Substitutions in a minibinder against a KaiC-like domain-containing protein

The target was a KaiC-like domain-containing protein from Spirochaetota: MDIKELNSVSPLRVFDEAINGGLGRGNLGVIVSRHGIGKTACLVHLATDKLFKGESVIHVSFSGNVEHVINWYKEVFREISEMQSLDDAALVYNAILANRVVMNFSQEQVPVEKILASLESLINQGSFKADCVLFDGYKLTVADEEDIVKIKEFAKKMNIEVWFSVSPVRPDVVYDEHGVPNSLVKYYDLIDVLIALRYDDKIDKVVMTVVRSHHINVPKPMQVNLDPRTMLISK

The starting minibinder had 75 residues: GPKHINDLGIDVEELLDFLDEQEYSLLVFRDPLGTPTAYVIKPDGDVQVLYDDDPEELLEKLREFVAELKEEAAQ

The predicted pose of the binder on its target:
């Protein structure tokens, strides 16, 4: 199976169809869940689909655990490569990795201006034409609203789409029926696509729900079951 | 091969032998905000960003990070 055929049957296609063709350049998407559900893996699946399409991704990590992110990229690629019996897997992996950069900030309380300046420096000085930036573990629920506005303006300026993985900071947060924490509601006008993940122990699946799409509450939210070990689509 | 750029002029020479051995690149510069900044770049694309308003504090953060890399490499 060549790379074009793989893109046609990618298990990540559900994100594009669930959000009516995709997030779009200049827009902000959020994947939200409790800690440990698999948000990084979901971001890696999103990134991998874009890389197979020939797009470039900057994966921004705010933990000190860059190896965790890198291991997810290896694991997701290995699963896809095995499922699809991919010829020349090592060559394909090296080709798509040329279009991905993992950028890590392990310092606490990184100002948004510093994050954006670092991204701009990488793009300009590194000659890396980003199509998508992932903010993995950015503490959006406690961010100033003005900081998120700056990120959205940056996304429009640079003609990129931006995805966040979000876990609540406080342990006493209240969640709605889809697993969206109440602390996220004040950012709803800035978020163009909102996806919630929750683990359902009765079926041993992660349930992915598209809660908002392009400023419209989805009347019958689309739900997809994911295998909690791989975060691939499951029945 | 590894590439080292030191536009900030802080004394990073003690770090370069190990970084060369591991094929890491080091970029030290002032970002567009004027902030002393360092990128420690793995051959496979990982970038660790370190920064501080004080160049000497940035150097100390670099030393600490490279010490962590040395410990990981020794395992």
């Amino acid at each position: 199976m060549d790379i074009k055929e793989l893109n046609s049957v990618s298990p990540l296609r559900v994100f594009d169809e669930a959000i009516n063709g995709g997030l779009g350049r200049g827009n902000l998407g959020v994947i939200v869940s409790r800690h440990g559900i698999g948000k990084t893996a979901c971001l890696v699946h999103l990134a991998t689909d874009k890389l197979f399409k020939g797009e470039s991704v900057i994966h921004v990590s705010f933990s000190g655990n860059v190896e965790h992110v890198i291991n997810w990229y290896k694991e997701v690629f290995r699963e896809i490569s095995e499922m699809q019996s991919l010829d020349d897997a090592a060559l394909v992996y090296n080709a798509i990795l040329a279009n991905r950069v993992v950028m890590n900030f392990s310092q606490e309380q990184v100002p948004v201006e510093k994050i954006l300046a670092s991204l701009e420096s990488l793009i300009n000085q590194g000659s890396f034409k980003a199509d998508c930036v992932l903010f993995d573990g950015y503490k959006l629920t406690v961010a100033d609203e003005e900081d998120i506005v700056k990120i959205k303006e940056f996304a429009k300026k640079m003609n990129i789409e931006v995805w966040f993985s979000v876990s609540p900071v406080r342990p006493d947060v209240v969640y709605d029926e889809h697993g969206v924490p109440n602390s996220l509601v004040k950012y709803y006008d800035l978020i163009d696509v909102l996806i919630a993940l929750r683990y359902d122990d009765k079926i041993d699946k992660v349930v992915m729900t598209v809660v908002r799409s392009h400023h419209i509450n989805v009347p019958k939210p689309m739900q997809v079951n994911l295998d909690p070990r791989t975060m691939l689509i499951s029945k | 091969g590894p590439k080292h750029i030191n536009d900030l002029g802080i004394d990073v020479e003690e770090l370069l032998d190990f970084l060369d051995e591991q094929e890491y690149s080091l970029l030290v510069f002032r970002d567009p905000l004027g902030t002393p900044t360092a990128y420690v770049i793995k051959p496979d694309g990982d970038v660790q960003v370190l920064y501080d308003d004080d160049p000497e504090e940035l150097l100390e953060k670099l030393r600490e990070f490279v010490a962590e890399l040395k410990e990981e490499a020794a395992q």

All structures and binding outcomes described here were computed predictions, not measurements.

Trial 1. Predicted binding improved greatly after Y39F. On the binder's third strand, Y39 had rested against target M103 and hydrogen-bonded to the backbone of S118. F39 kept the M103 contact and settled against S118, S121 and L122 of a target helix, while binder P32 reached target E120. This partly nonpolar site probably accommodated a bare ring better than one carrying a hydroxyl. The variant became the parent sequence.

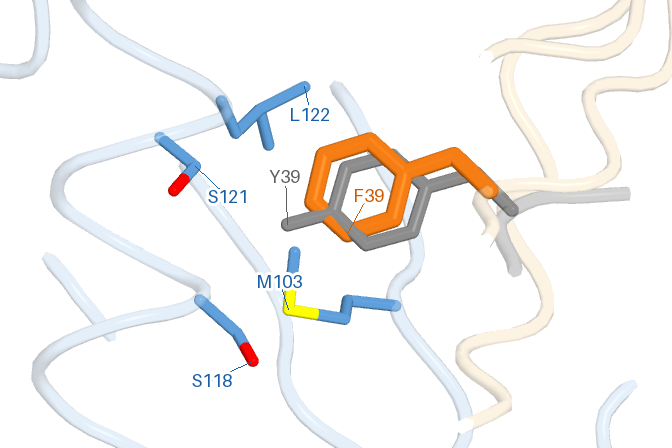
Y39F beside target M103, S118, S121 and L122, with the old side chain gray, the new one orange and target residues blue. Only one of the repeated predictions is pictured each time, with dashes for its possible hydrogen bonds; some don't hold up in repeat predictions, and the text doesn't count them.

Trial 2. For the Y51Q variant, binding was expected to be much weaker than that of the parent sequence. On the binder's fourth strand, Y51 had lain against target Q107, V110 and K114, whereas glutamine only grazed K114 and S118. Target K114 also lost its salt bridge to binder D31 and its hydrogen bond to binder T37, suggesting that the ring helped position the lysine. Y51 was kept.

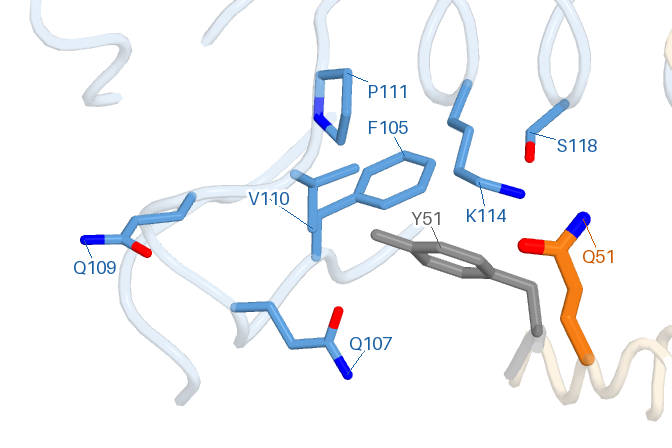
Y51Q with target F105, Q107, V110, K114 and S118.

Trial 3. According to the model, D7R likely enhanced binding. D7, in a binder loop, had no lasting partner on the target, but arginine formed a hydrogen bond with target Q125. Its longer reach and its ability to donate hydrogen bonds plausibly explained the gain. D7R joined Y39F in the parent sequence.

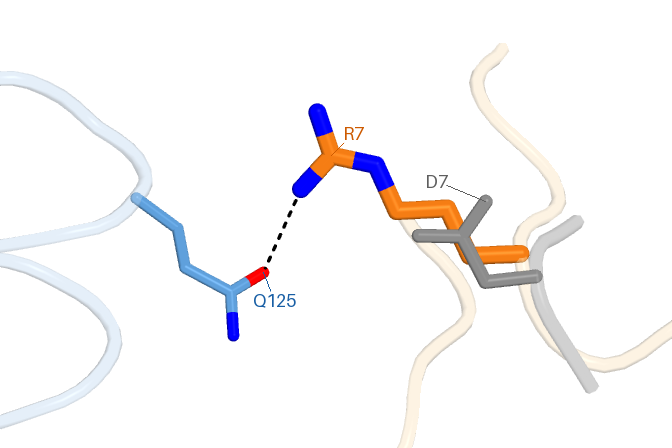
D7R with target Q125.

Trial 4. The V49S variant showed sharply reduced binding in the prediction. On the binder's fourth strand, V49 had touched target M103 and F105 while its backbone paired with N104 and S106. Serine held on to N104 and F105 but lost M103 and the S106 bond. A small polar side chain probably covered this hydrophobic patch poorly, and the substitution was dropped.

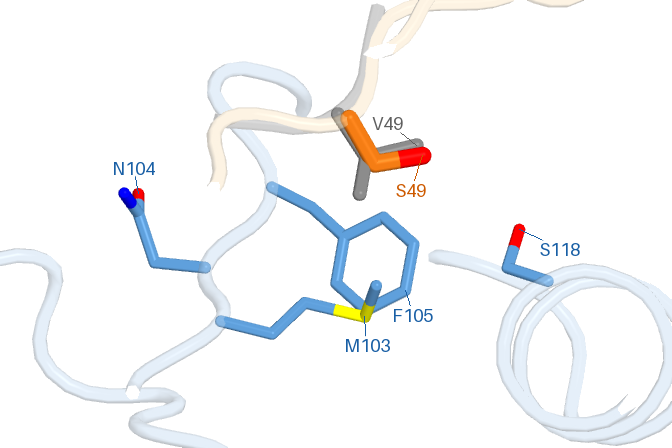
V49S with target M103, N104, F105 and S118.

Trial 5. Against the parent sequence, D46Y likely tied on predicted binding. Binder D46, also on the fourth strand, had contacted target V66 and hydrogen-bonded to N104. Tyrosine leaned on both without that bond, so added surface contact may simply have offset a lost polar interaction. The parent sequence stayed as it was.

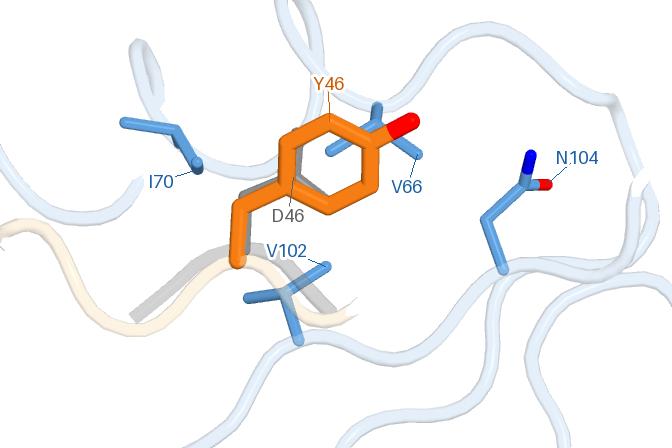
D46Y with target V66, I70, V102 and N104.

Trial 6. The computed binding outlook for Q48F/L50V was likely neutral. On the binder's fourth strand, F48 exchanged the glutamine's hydrogen bonds to target N104 and S106 for packing against V66 and N104. The shorter V50 only skimmed target S106 and Q107, where leucine had sat against S106, and binder K42 gained a salt bridge to target E67. Gains and losses apparently balanced, and neither substitution was retained.

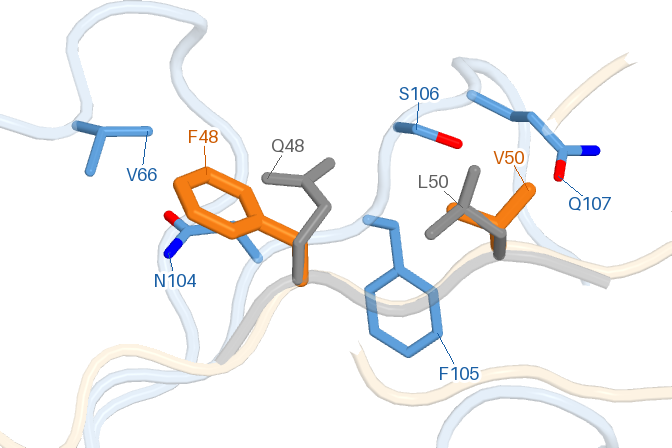
Q48F/L50V with target V66, N104, F105, S106 and Q107.

Trial 7. Modelled binding deteriorated severely after L33R/V49F. In a binder loop, R33 kept the leucine's contact with target A117 but lost E113. Binder F49 met target F105, K114 and S118, giving up M103 and the backbone pairing with N104 and S106, and the whole binder shifted. The ring may have been too bulky to let the strands pair, although its effect could not be separated from the arginine's. Both were discarded.

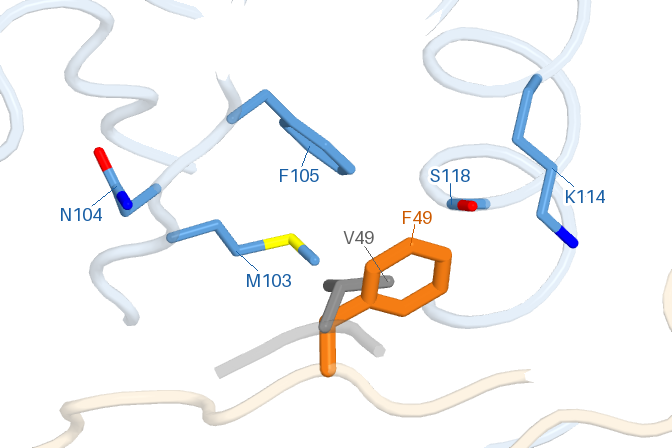
V49F with target M103, N104, F105, K114 and S118.

Trial 8. For K61D, binding was expected to be on par with that of the parent sequence. K61, on the binder's second helix, had hydrogen-bonded to target Q107, whereas aspartate made no persistent contact. That bond seemed to contribute little, and the substitution was not carried forward.

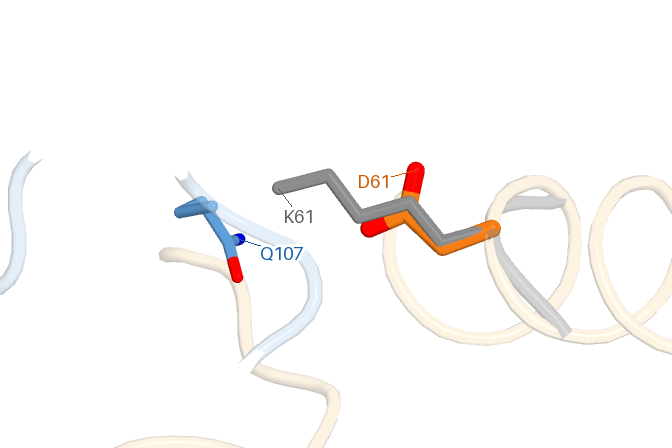
K61D with target Q107.

Trial 9. The model indicated that D44N likely had no effect on binding. This binder loop residue hydrogen-bonded to target R100 through its backbone, which the similarly sized asparagine did as well. The negative charge therefore appeared dispensable. The parent sequence was unchanged.

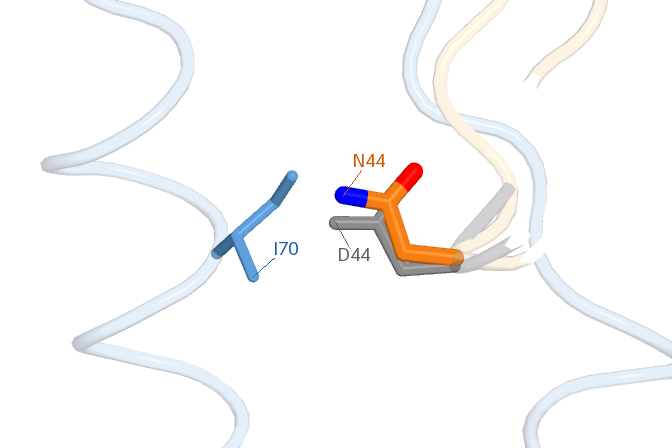
D44N with target I70.

Trial 10. The G45M/V49L variant showed greatly reduced predicted binding. On the binder's fourth strand, M45 preserved the glycine's backbone pairing with target V102 and added contact with V101. Binder L49 touched target F105 and S118 but lost M103 and the pairing with N104 and S106. The resemblance to F49 suggested crowding at position 49, though the methionine could also have contributed. Neither substitution was kept.

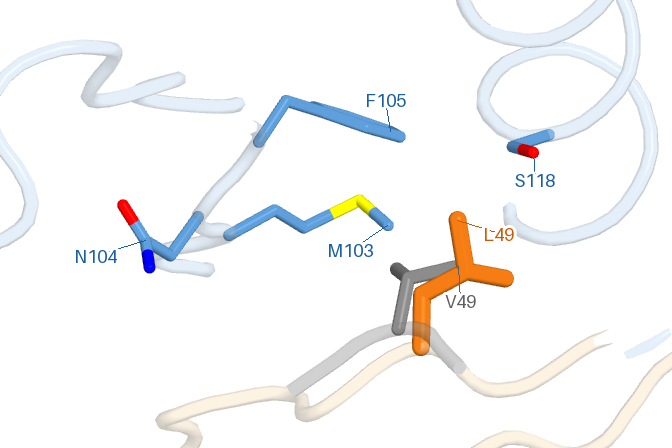
V49L with target M103, N104, F105 and S118.

Trial 11. Against the parent sequence, V49Y likely lost heavily on predicted binding. Of the valine's target partners, tyrosine retained only F105, and the backbone bonds to N104 and S106 disappeared. Because this substitution came alone, it supported the inference that a large side chain here disrupted strand pairing. With serine also faring badly, the site seemed to need both compactness and nonpolar character. V49 stayed.

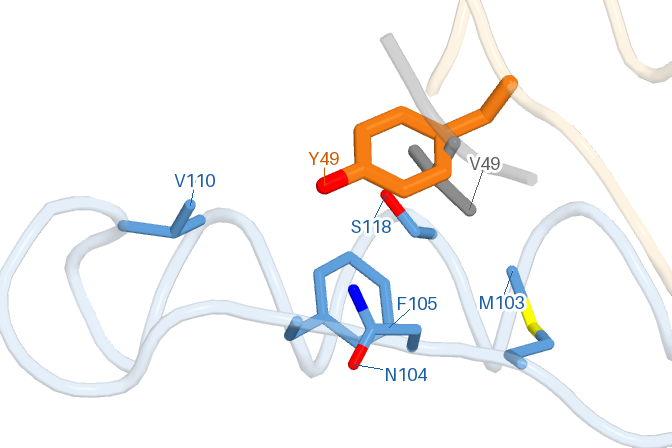
V49Y with target M103, N104, F105, V110 and S118.

Trial 12. For F39S/V47T, the modelled binding outlook was strongly negative. Serine at binder position 39 lost the ring's contacts with target S118, S121 and L122. On the fourth strand, binder T47 still paired with target V102 and N104 but no longer touched V101. Both substitutions removed nonpolar contact, so either could have driven the decline, and both were dropped.

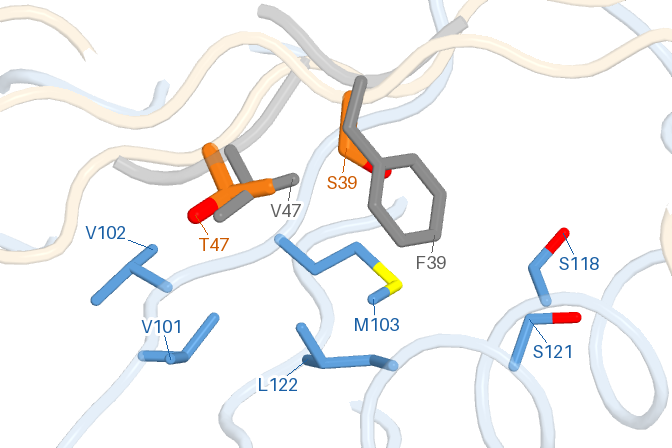
F39S/V47T with target V101, V102, M103, S118, S121 and L122.

Trial 13. Predicted binding deteriorated markedly after D44Y. The binder loop kept its backbone hydrogen bond to target R100, and the tyrosine added contact with target L97, so the contacts did not explain the result. Since asparagine had been tolerated, the loop may have had difficulty accommodating a bulky ring. The substitution was set aside.

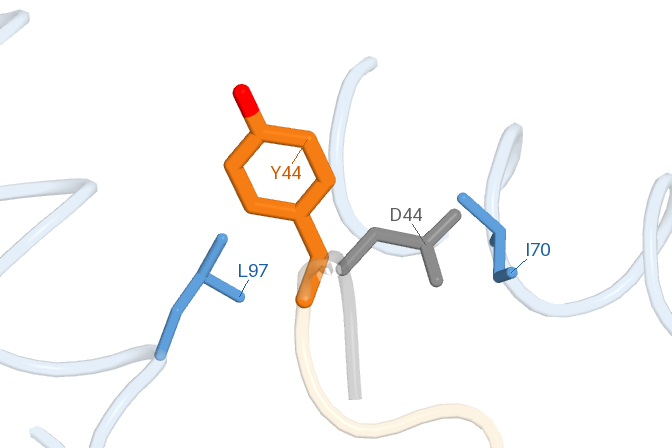
D44Y with target I70 and L97.

Trial 14. The R30H variant was expected to bind more weakly than the parent sequence. On the binder's second strand, R30 had only brushed target Q125, and histidine found no regular partner. Farther away, binder D44 and G45 lost their backbone bonds to target R100 and V102, while binder D46 switched from target N104 to those residues. The cost may therefore have been indirect. R30 was retained.

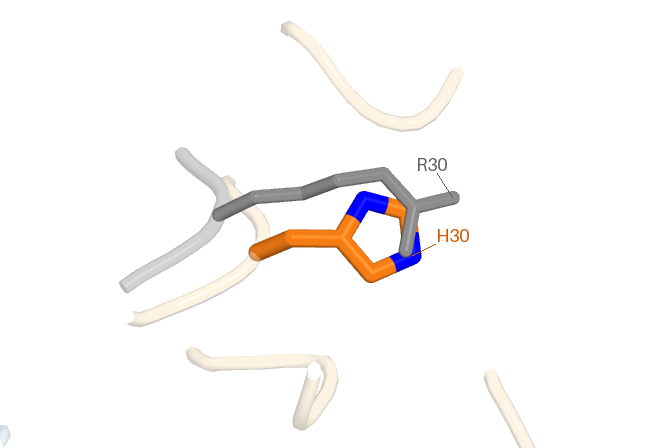
R30H, with no target residue near enough to be drawn.

Trial 15. By the model's account, F29Y likely diminished binding by a wide margin. F29, on the binder's second strand, had lain across target S121 and Q125. Tyrosine gained a hydrogen bond to S121 but lost Q125, and binder D31 and P32 both lost contact with target A117. Accommodating the hydroxyl may have displaced this segment from the target helix. F29 remained.

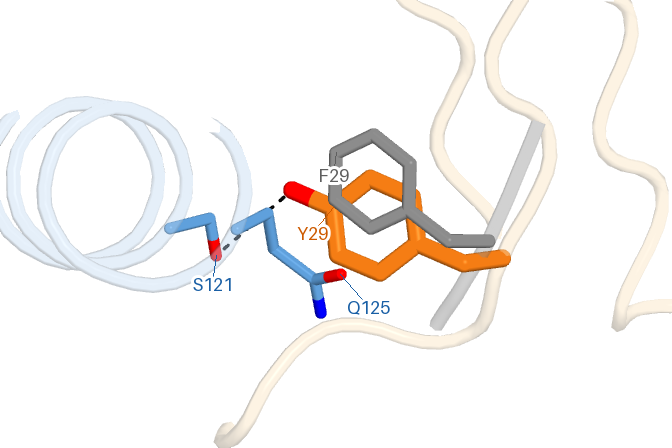
F29Y with target S121 and Q125.

Trial 16. The L50Y variant showed essentially unchanged computed binding. Tyrosine at binder position 50 rested on target S106 as leucine had, while neighbouring binder residues gained hydrogen bonding to S106 and lost some to N104. The larger ring found no new partner, which suggested a permissive position. It was not adopted.

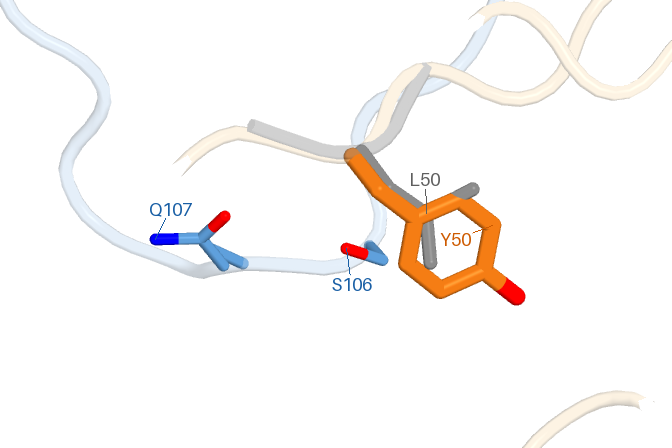
L50Y with target S106 and Q107.

Trial 17. Against the parent sequence, D44G/D46I likely won on predicted binding. Binder G44 maintained the backbone bond to target R100, while binder I46 gave up the hydrogen bond to target N104 and contacted I70 as well as V66. Isoleucine may have suited these aliphatic helix residues, and glycine may have eased the loop's geometry, but neither was tested alone. Both were carried forward.

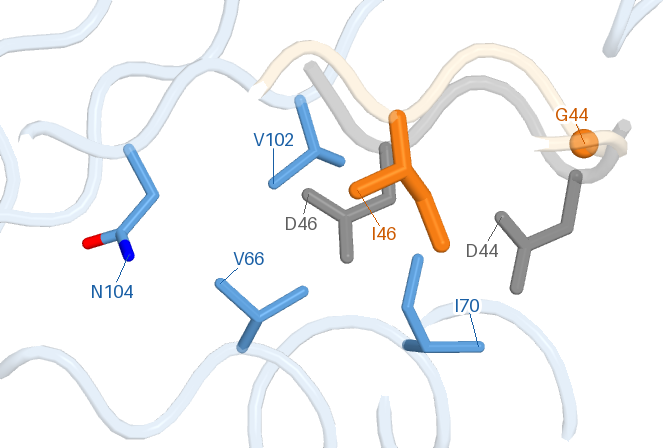
D44G/D46I with target V66, I70, V102 and N104.

The best design overall was D7R/Y39F/D44G/D46I, which had a confidently modelled interface and was predicted to bind far better than the starting sequence: GPKHINRLGIDVEELLDFLDEQEYSLLVFRDPLGTPTAFVIKPGGIVQVLYDDDPEELLEKLREFVAELKEEAAQ

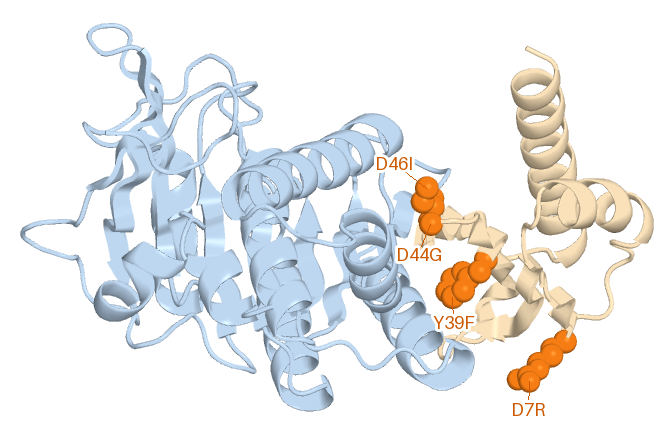
The whole final complex, with the target pale blue, the binder pale orange and the side chains that differ from the start as orange spheres.

Taken together, the predictions favored a binder whose fourth strand paired with the target backbone at V102, N104 and S106, through binder G45, V47 and V49. Position 49 appeared to need a compact, branched, nonpolar side chain, since every variant that replaced its valine fared much worse. Against the target helix, phenylalanine was preferred to tyrosine at binder positions 29 and 39. The ring of binder Y51 was favored beside target V110 and K114, with binder D31 and T37 supplying the lysine's polar partners.

Around that core, the predictions favored arginine at binder positions 7 and 30, although neither made a steady target contact in the final model, and glycine at 44 combined with isoleucine at 46. Binder positions 48, 50 and 61 tolerated the substitutions tried. The changes to avoid were a polar or larger residue at 49, a ring hydroxyl at 29 or 39, loss of the ring at 51, a bulky aromatic at 44, and polar replacements at 39 and 47 together.